The starting design was a helical minibinder of 67 residues, set against a helical patch on a DNA-binding GntR family transcriptional regulator from Plantibacter flavus. All structures and binding outcomes described here were computed, not measured.

Target sequence: MPLPSGDRPAQRRSLRCEAMDRLKTAILDGTILPGEALNDQDMQEWLQVSRTPIREALNDLSRSGLVEMAAQRYTRVVCADPRRHPATMQALGATLLAVASVSVPELTAPHRDKLVTLAADVAEATTGVEASATTSARARFSAALLESCPNAELVTAFAEALDGLNYRVHIARVADPSAPVEDAEAFYDFSRALLKLDDPAALMSLARAYNLRTSLSA

Starting binder sequence: SELSMREARQMVKEINAKHPDYSNEEKAQIIKERLPPEDLLVAAHALKFLNKGLTKDEAEEIVMGGV

The two are predicted to dock like this:
Amino acid sequence: MPLPSGDRPAQRRSLRCEAMDRLKTAILDGTILPGEALNDQDMQEWLQVSRTPIREALNDLSRSGLVEMAAQRYTRVVCADPRRHPATMQALGATLLAVASVSVPELTAPHRDKLVTLAADVAEATTGVEASATTSARARFSAALLESCPNAELVTAFAEALDGLNYRVHIARVADPSAPVEDAEAFYDFSRALLKLDDPAALMSLARAYNLRTSLSA
Amino acid sequence: SELSMREARQMVKEINAKHPDYSNEEKAQIIKERLPPEDLLVAAHALKFLNKGLTKDEAEEIVMGGV
Repeated sequence: MPLPSGDRPAQRRSLRCEAMDRLKTAILDGTILPGEALNDQDMQEWLQVSRTPIREALNDLSRSGLVEMAAQRYTRVVCADPRRHPATMQALGATLLAVASVSVPELTAPHRDKLVTLAADVAEATTGVEASATTSARARFSAALLESCPNAELVTAFAEALDGLNYRVHIARVADPSAPVEDAEAFYDFSRALLKLDDPAALMSLARAYNLRTSLSA
Repeated sequence: SELSMREARQMVKEINAKHPDYSNEEKAQIIKERLPPEDLLVAAHALKFLNKGLTKDEAEEIVMGGV
């Protein structure tokens, strides 16, 4: 079938990228559950692509921490892992701080205002368990921080990692509502520091929110 | 001591609970009467966040106007 006249796709996506995007969306919105097996034949039928781009997409998702591939015989969505949770929280905080170190000094007024609100939303969300990984306060804060980042190399390096880290923190909280999370007061302090145009204090508060000044016991 | 963002949001939640029918301007007047000038920016942001229908500039205008 010919393409509609006067309208061409701006860029044709590879089948690998399409498969990865659709799988990632289904994982992050809960359509595919933690621990659910990802069978090659079912994926081929669902996604309407051959095995090779599916395997490539699954490898991509494994590198970003959304999929677990066991050498023995299975590919599945990651499960909550209480033993790894402290390391996941530290990795999330370190990654956010790396992005923030570049984004925060360069914030436009609209981006600054958005982050002030979303940081306080993260603080408020720590008292409960949110229904969706994709709409969680944590996910919205991460996305806004990336959106404000003027360095495309950082965005490319960390966007996929942040999706995986946010997801694994989210499913850990779903599995255990008492699992450690961000320091609420530190996120309120980040919010206030940004509002007051005190970027150094904001960065120190973000580091504190994830206990980056203390060693992990692991 | 300066007003924290947590304290500002809590104050606005209290005002909303006690005066559910007040306009944003009426709520802003309570804030202005309660807080010193150096805390009004944080409180204006808390008002904007919790109460729909306000932009950042509008919230700052009604809380900080005349300061």

Residues numbered above 100 belong to the target, and the others to the binder. In the N-terminal loop, E2 and the L3 backbone engaged R192. On helix 1, M5 and R6 lay against Y188, while R6, R9 and K13 formed salt bridges with target carboxylates. On helix 3, L41, V42 and H45 gathered around L195, and H45 and F49 met T117. K56 on helix 4 paired with D113.

The first candidate carried F49Y, at a phenylalanine that rested against T117 and D121. As modeled, it appeared to enhance binding, and it became the current lead. Y49 stayed against T117 and hydrogen-bonded to D121, while K48 gained a salt bridge with D113. The added hydroxyl probably suited the nearby carboxylate.

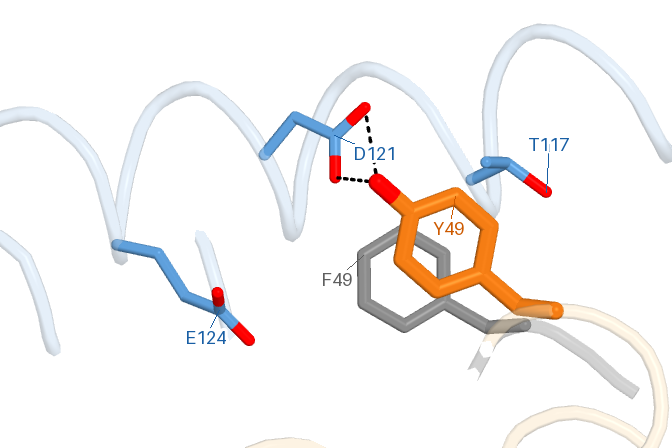
F49Y is shown with the old side chain in gray, the new one in orange, and target T117, D121 and E124 in blue. Only one of the repeated predictions is pictured each time, with dashes for its possible hydrogen bonds; the text counts only contacts that most of the models share.

H45Q replaced a histidine that contacted V116, T117 and L195 and hydrogen-bonded to T117. The predicted outcome against the current lead was a wash, so histidine stayed. Glutamine preserved the hydrogen bond and the contacts with V116 and L195, suggesting that an amide could do similar work.

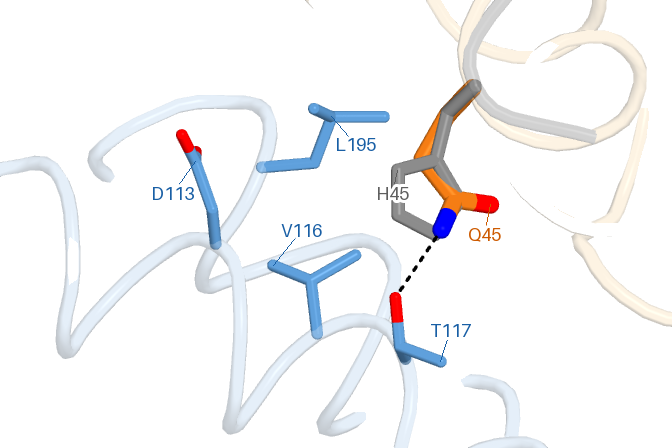
H45Q is shown with target D113, V116, T117 and L195.

R9Y/N24P changed an arginine that touched T117 and A120 and formed salt bridges with D121 and E124, plus a helix 2 asparagine without stable target contact. The candidate gained predicted affinity and became the lead. Y9 lay against A120, E124 and Y188, while P24 remained unengaged. The M5–R192 contact and K56–D113 salt bridge were gained, whereas E38–K196, V42–L195 and K48–D113 were lost. Aromatic packing or stiffening by proline may have helped, but the two were not separated.

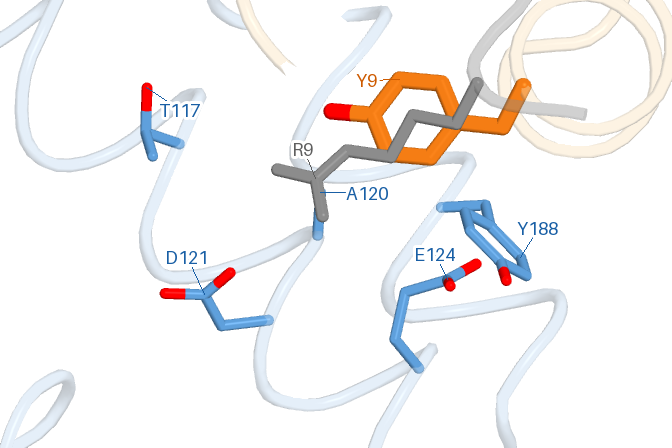
R9Y is shown with target A120, D121, E124 and Y188.

L3E/H45L altered the loop leucine whose backbone hydrogen-bonded to R192 and the histidine then resting on V116 and L195. Versus the current lead, it was predicted to bind far more weakly and was dropped. No reliable pose emerged. Position 45 may need a polar group, although L3E could also have been responsible.

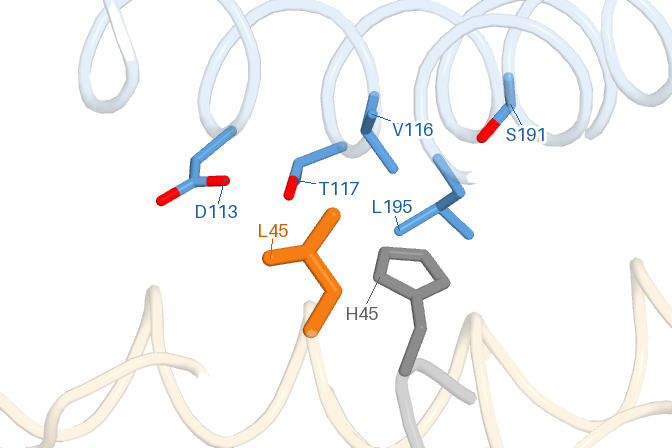
H45L is shown with target V116, T117 and L195.

K48T replaced a helix 3 lysine that only grazed T117. In the model it appeared to impair binding severely, and it was rejected. The binder could not be placed confidently, which so slight a contact did not explain. Threonine's β-branching may have strained the helix, or the intermittent pairing with D113 may have mattered.

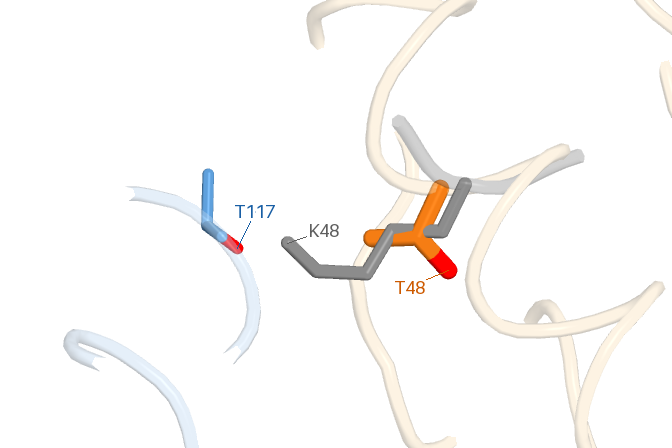
K48T is shown with target T117.

I15V/Y49S/K56R changed a helix 1 isoleucine with no lasting target contact, the tyrosine on T117 and D121, and the lysine paired with D113. The computed outcome was a gain, and all three were carried forward. V15 stayed unengaged, S49 merely brushed T117, and R56 brushed D113 and L195. However, H45 regained its packing and hydrogen bond with T117, and K48 its salt bridge with D113. Helix 3 may have settled more favorably, though no single substitution could be credited.

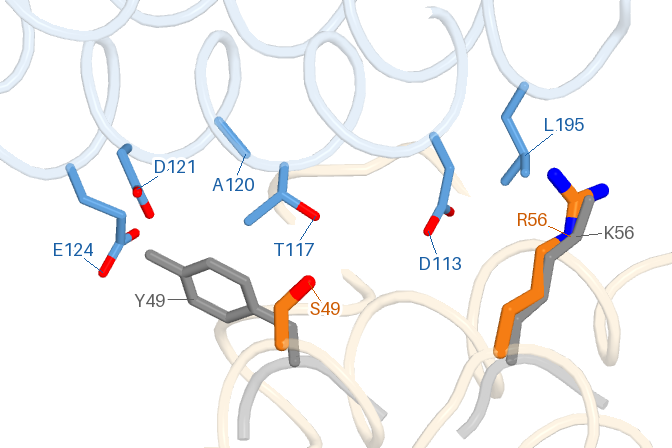
Y49S/K56R is shown with target D113, T117, D121 and L195.

V42I/H45R/S49D fell within helix 3, where V42 skimmed R192, L195 and K196, H45 engaged V116, T117 and L195, and S49 grazed T117. The candidate lost much of its predicted affinity and was discarded. Its pose was uncertain, but added bulk and charge may have disrupted this face of the helix.

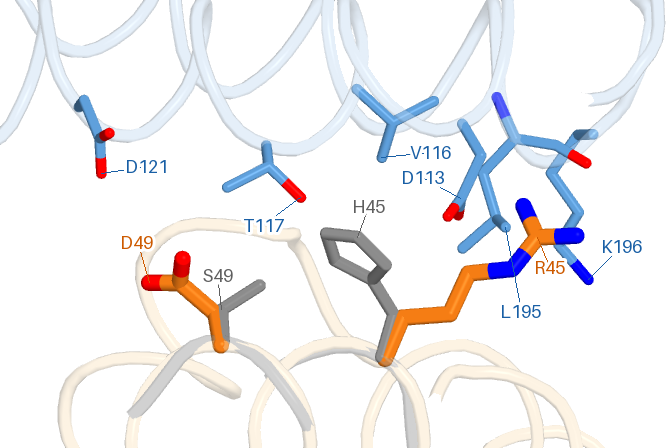
H45R/S49D is overlaid on the earlier pose with target V116, T117, D121 and L195.

H45R/R56L replaced the same histidine and the arginine lightly touching D113 and L195. Compared with the current lead, predicted binding was far weaker, and neither was kept. Again no dependable pose was found. The shared H45R suggested that arginine fitted poorly beside nonpolar V116 and L195, although it was not isolated.

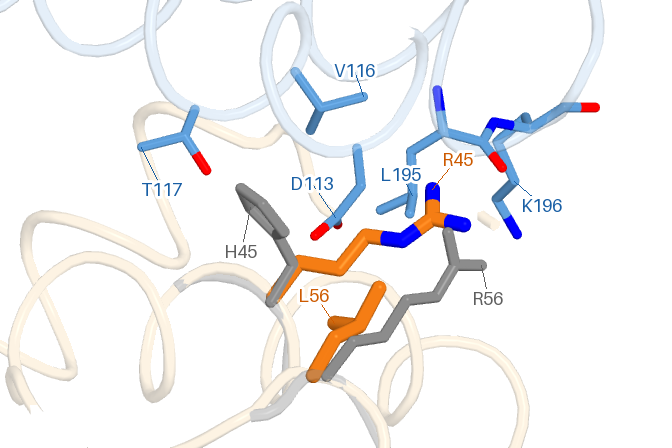
H45R/R56L is overlaid on the earlier pose with target D113, V116, T117 and L195.

S49D alone changed the serine at the edge of T117. It appeared to impair modeled binding, so serine remained. D49 contacted and hydrogen-bonded to T117, but H45 lost its packing there and K48 lost its salt bridge with D113. The new bond apparently did not repay the disturbance to its neighbors.

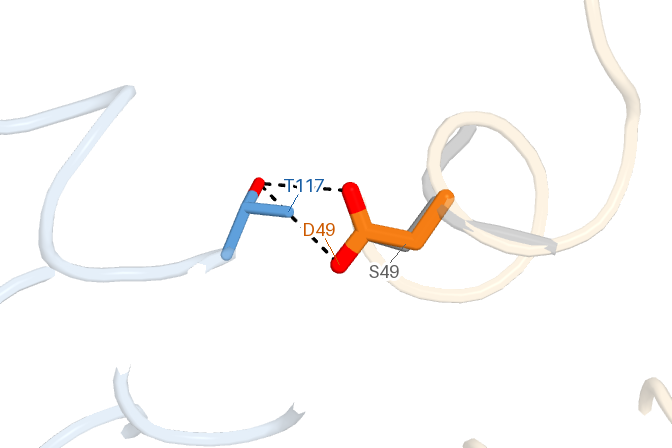
S49D is shown with target T117.

M5R/E38P changed the methionine seated against Y188, S191 and R192 and a helix 3 glutamate just reaching K196. The predicted outcome was a large loss, leaving the lead unchanged. No clear pose formed. Arginine may have been repelled by R192, or proline may have distorted the helix.

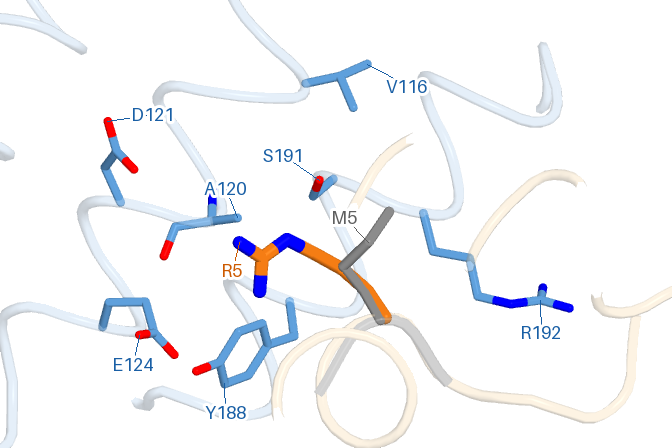
M5R is overlaid on the earlier pose with target Y188, S191 and R192.

E2D/S4W/R56H altered the glutamate paired with R192, a loop serine grazing E185 and R192, and the arginine brushing D113 and L195. The candidate lost predicted affinity sharply and was set aside. Without a trustworthy pose the cause was unclear, though a bulky tryptophan might have crowded the loop.

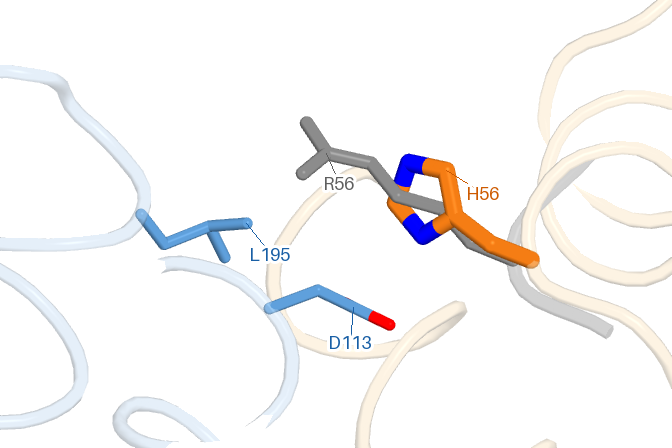
R56H is overlaid on the earlier pose with target D113 and L195.

V42D replaced the valine in light contact with R192, L195 and K196. Against the current lead, it was expected to bind far more weakly and was not retained. Its placement was unresolved. Despite the basic residues nearby, burying a carboxylate beside L195 was probably costly.

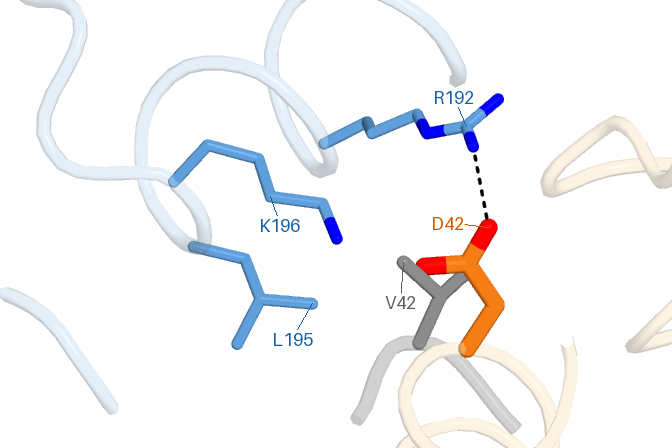
V42D is shown with target R192, L195 and K196.

S4Y/M5D changed the serine bordering E185 and R192 and the methionine on Y188, S191 and R192. The pair appeared to impair modeled binding greatly and was dropped, with no reliable pose obtained. Both charged replacements of M5 had now accompanied large losses, suggesting a need for nonpolar packing, though neither was tested alone.

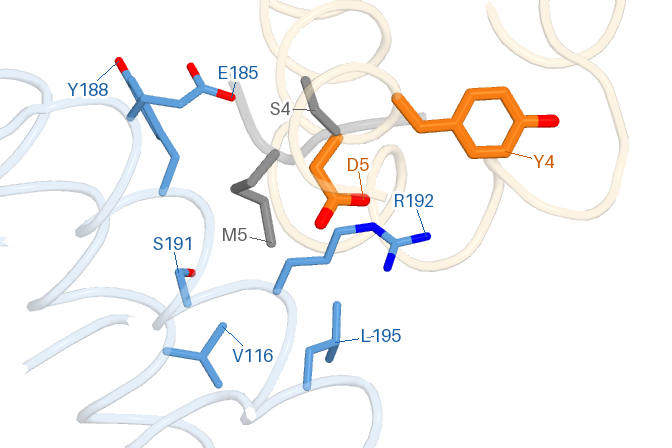
S4Y/M5D is overlaid on the earlier pose with target E185, Y188, S191 and R192.

V15I/R56K restored two starting residues, replacing the unengaged valine and the arginine that brushed D113 and L195. The predicted outcome was a gain, making this the current lead. K56 lay against D113 and I15 made no stable contact, while the H45–T117 hydrogen bond and K48–D113 salt bridge disappeared. Lysine may fit D113 better, but the contacts did not fully explain the gain.

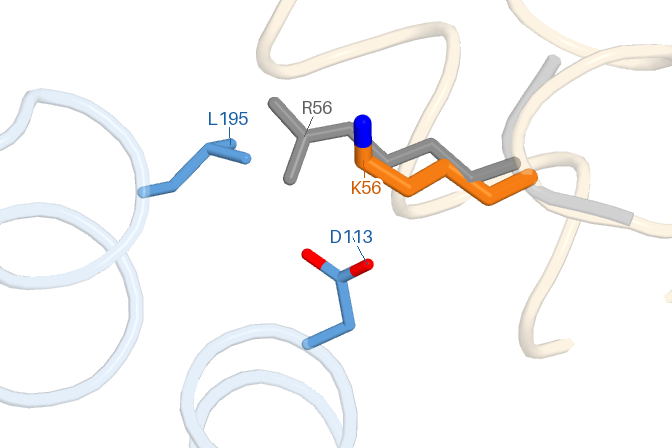
R56K is shown with target D113 and L195.

P24N/H45R changed the noncontacting proline and the histidine lying on V116, T117 and L195. The candidate lost a great deal of predicted affinity and was rejected. Like both earlier candidates containing R45, it lacked a credible pose, adding circumstantial evidence against arginine there.

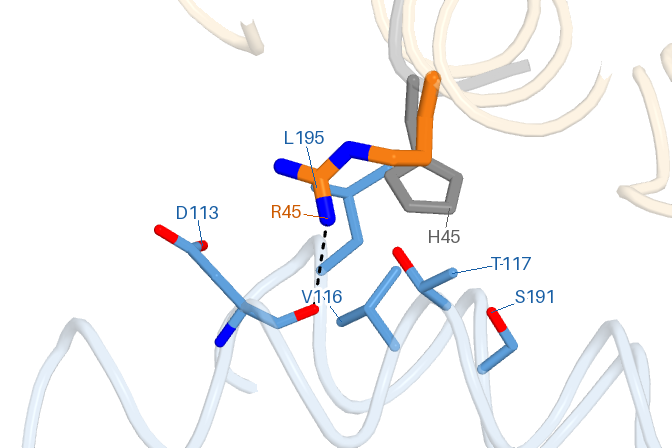
H45R is shown with target V116, T117 and L195.

E38Y/L41F replaced the glutamate grazing K196 and the leucine against L195. Relative to the current lead, computed binding was weaker, and the pair was not kept. F41 still met L195, whereas Y38 made no lasting contact. The ring may have fitted less well, or attraction to K196 may have been lost.

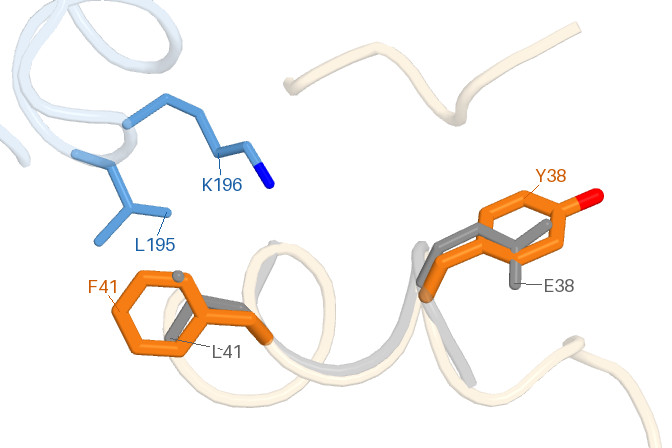
E38Y/L41F is shown with target L195 and K196.

E2A/H45Q changed a glutamate by then only skimming R192 and the histidine on V116, T117 and L195. It appeared to enhance modeled binding and became the lead. A2 remained peripheral, Q45 rested on V116 and L195 and hydrogen-bonded to T117, and V42 settled against R192. The recovered hydrogen bond may have helped, but H45Q alone had been neutral in an earlier background, so neither substitution could be credited.

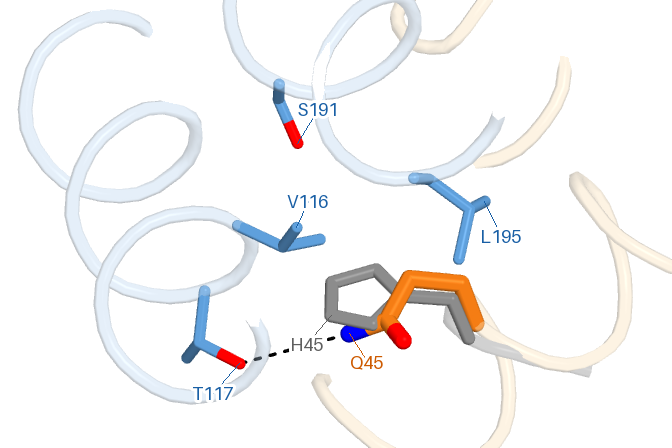
H45Q is shown with target V116, T117, S191 and L195.

This candidate was the best overall. It differed from the start by E2A/R9Y/N24P/H45Q/F49S and was predicted to bind far better, with a confidently modeled interface.

Final binder sequence: SALSMREAYQMVKEINAKHPDYSPEEKAQIIKERLPPEDLLVAAQALKSLNKGLTKDEAEEIVMGGV

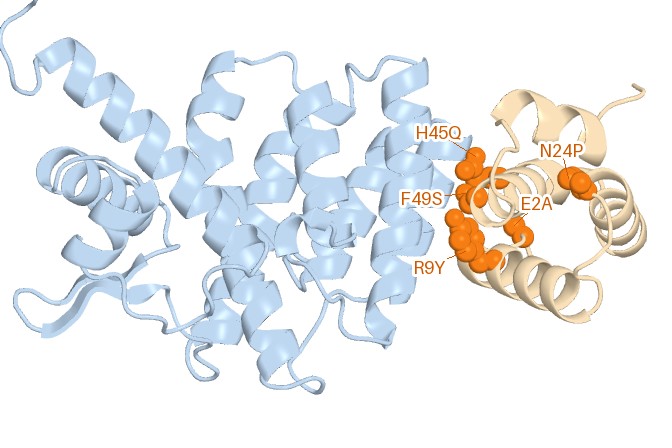
The final complex is shown with the target in pale blue, the binder in pale orange, and side chains differing from the start as orange spheres.

For this target, the predictions favored nonpolar packing with polar support. On helix 1, methionine at position 5 and tyrosine at 9 covered target Y188, while basic residues at 6 and 13 paired with E185 and E124. On helix 3, aliphatic residues at 41 and 42 met L195 and R192, and an uncharged polar residue at 45 could both pack and hydrogen-bond to T117. The favored design also kept the L3 backbone bond to R192, lysines at 48 and 56 near T117 and D113, and a small neutral residue at 49. Single substitutions argued against aspartate at 42 or 49 and threonine at 48. Less directly, combined substitutions disfavored charge at 5, arginine or leucine at 45, and aromatics at 38 and 41 together.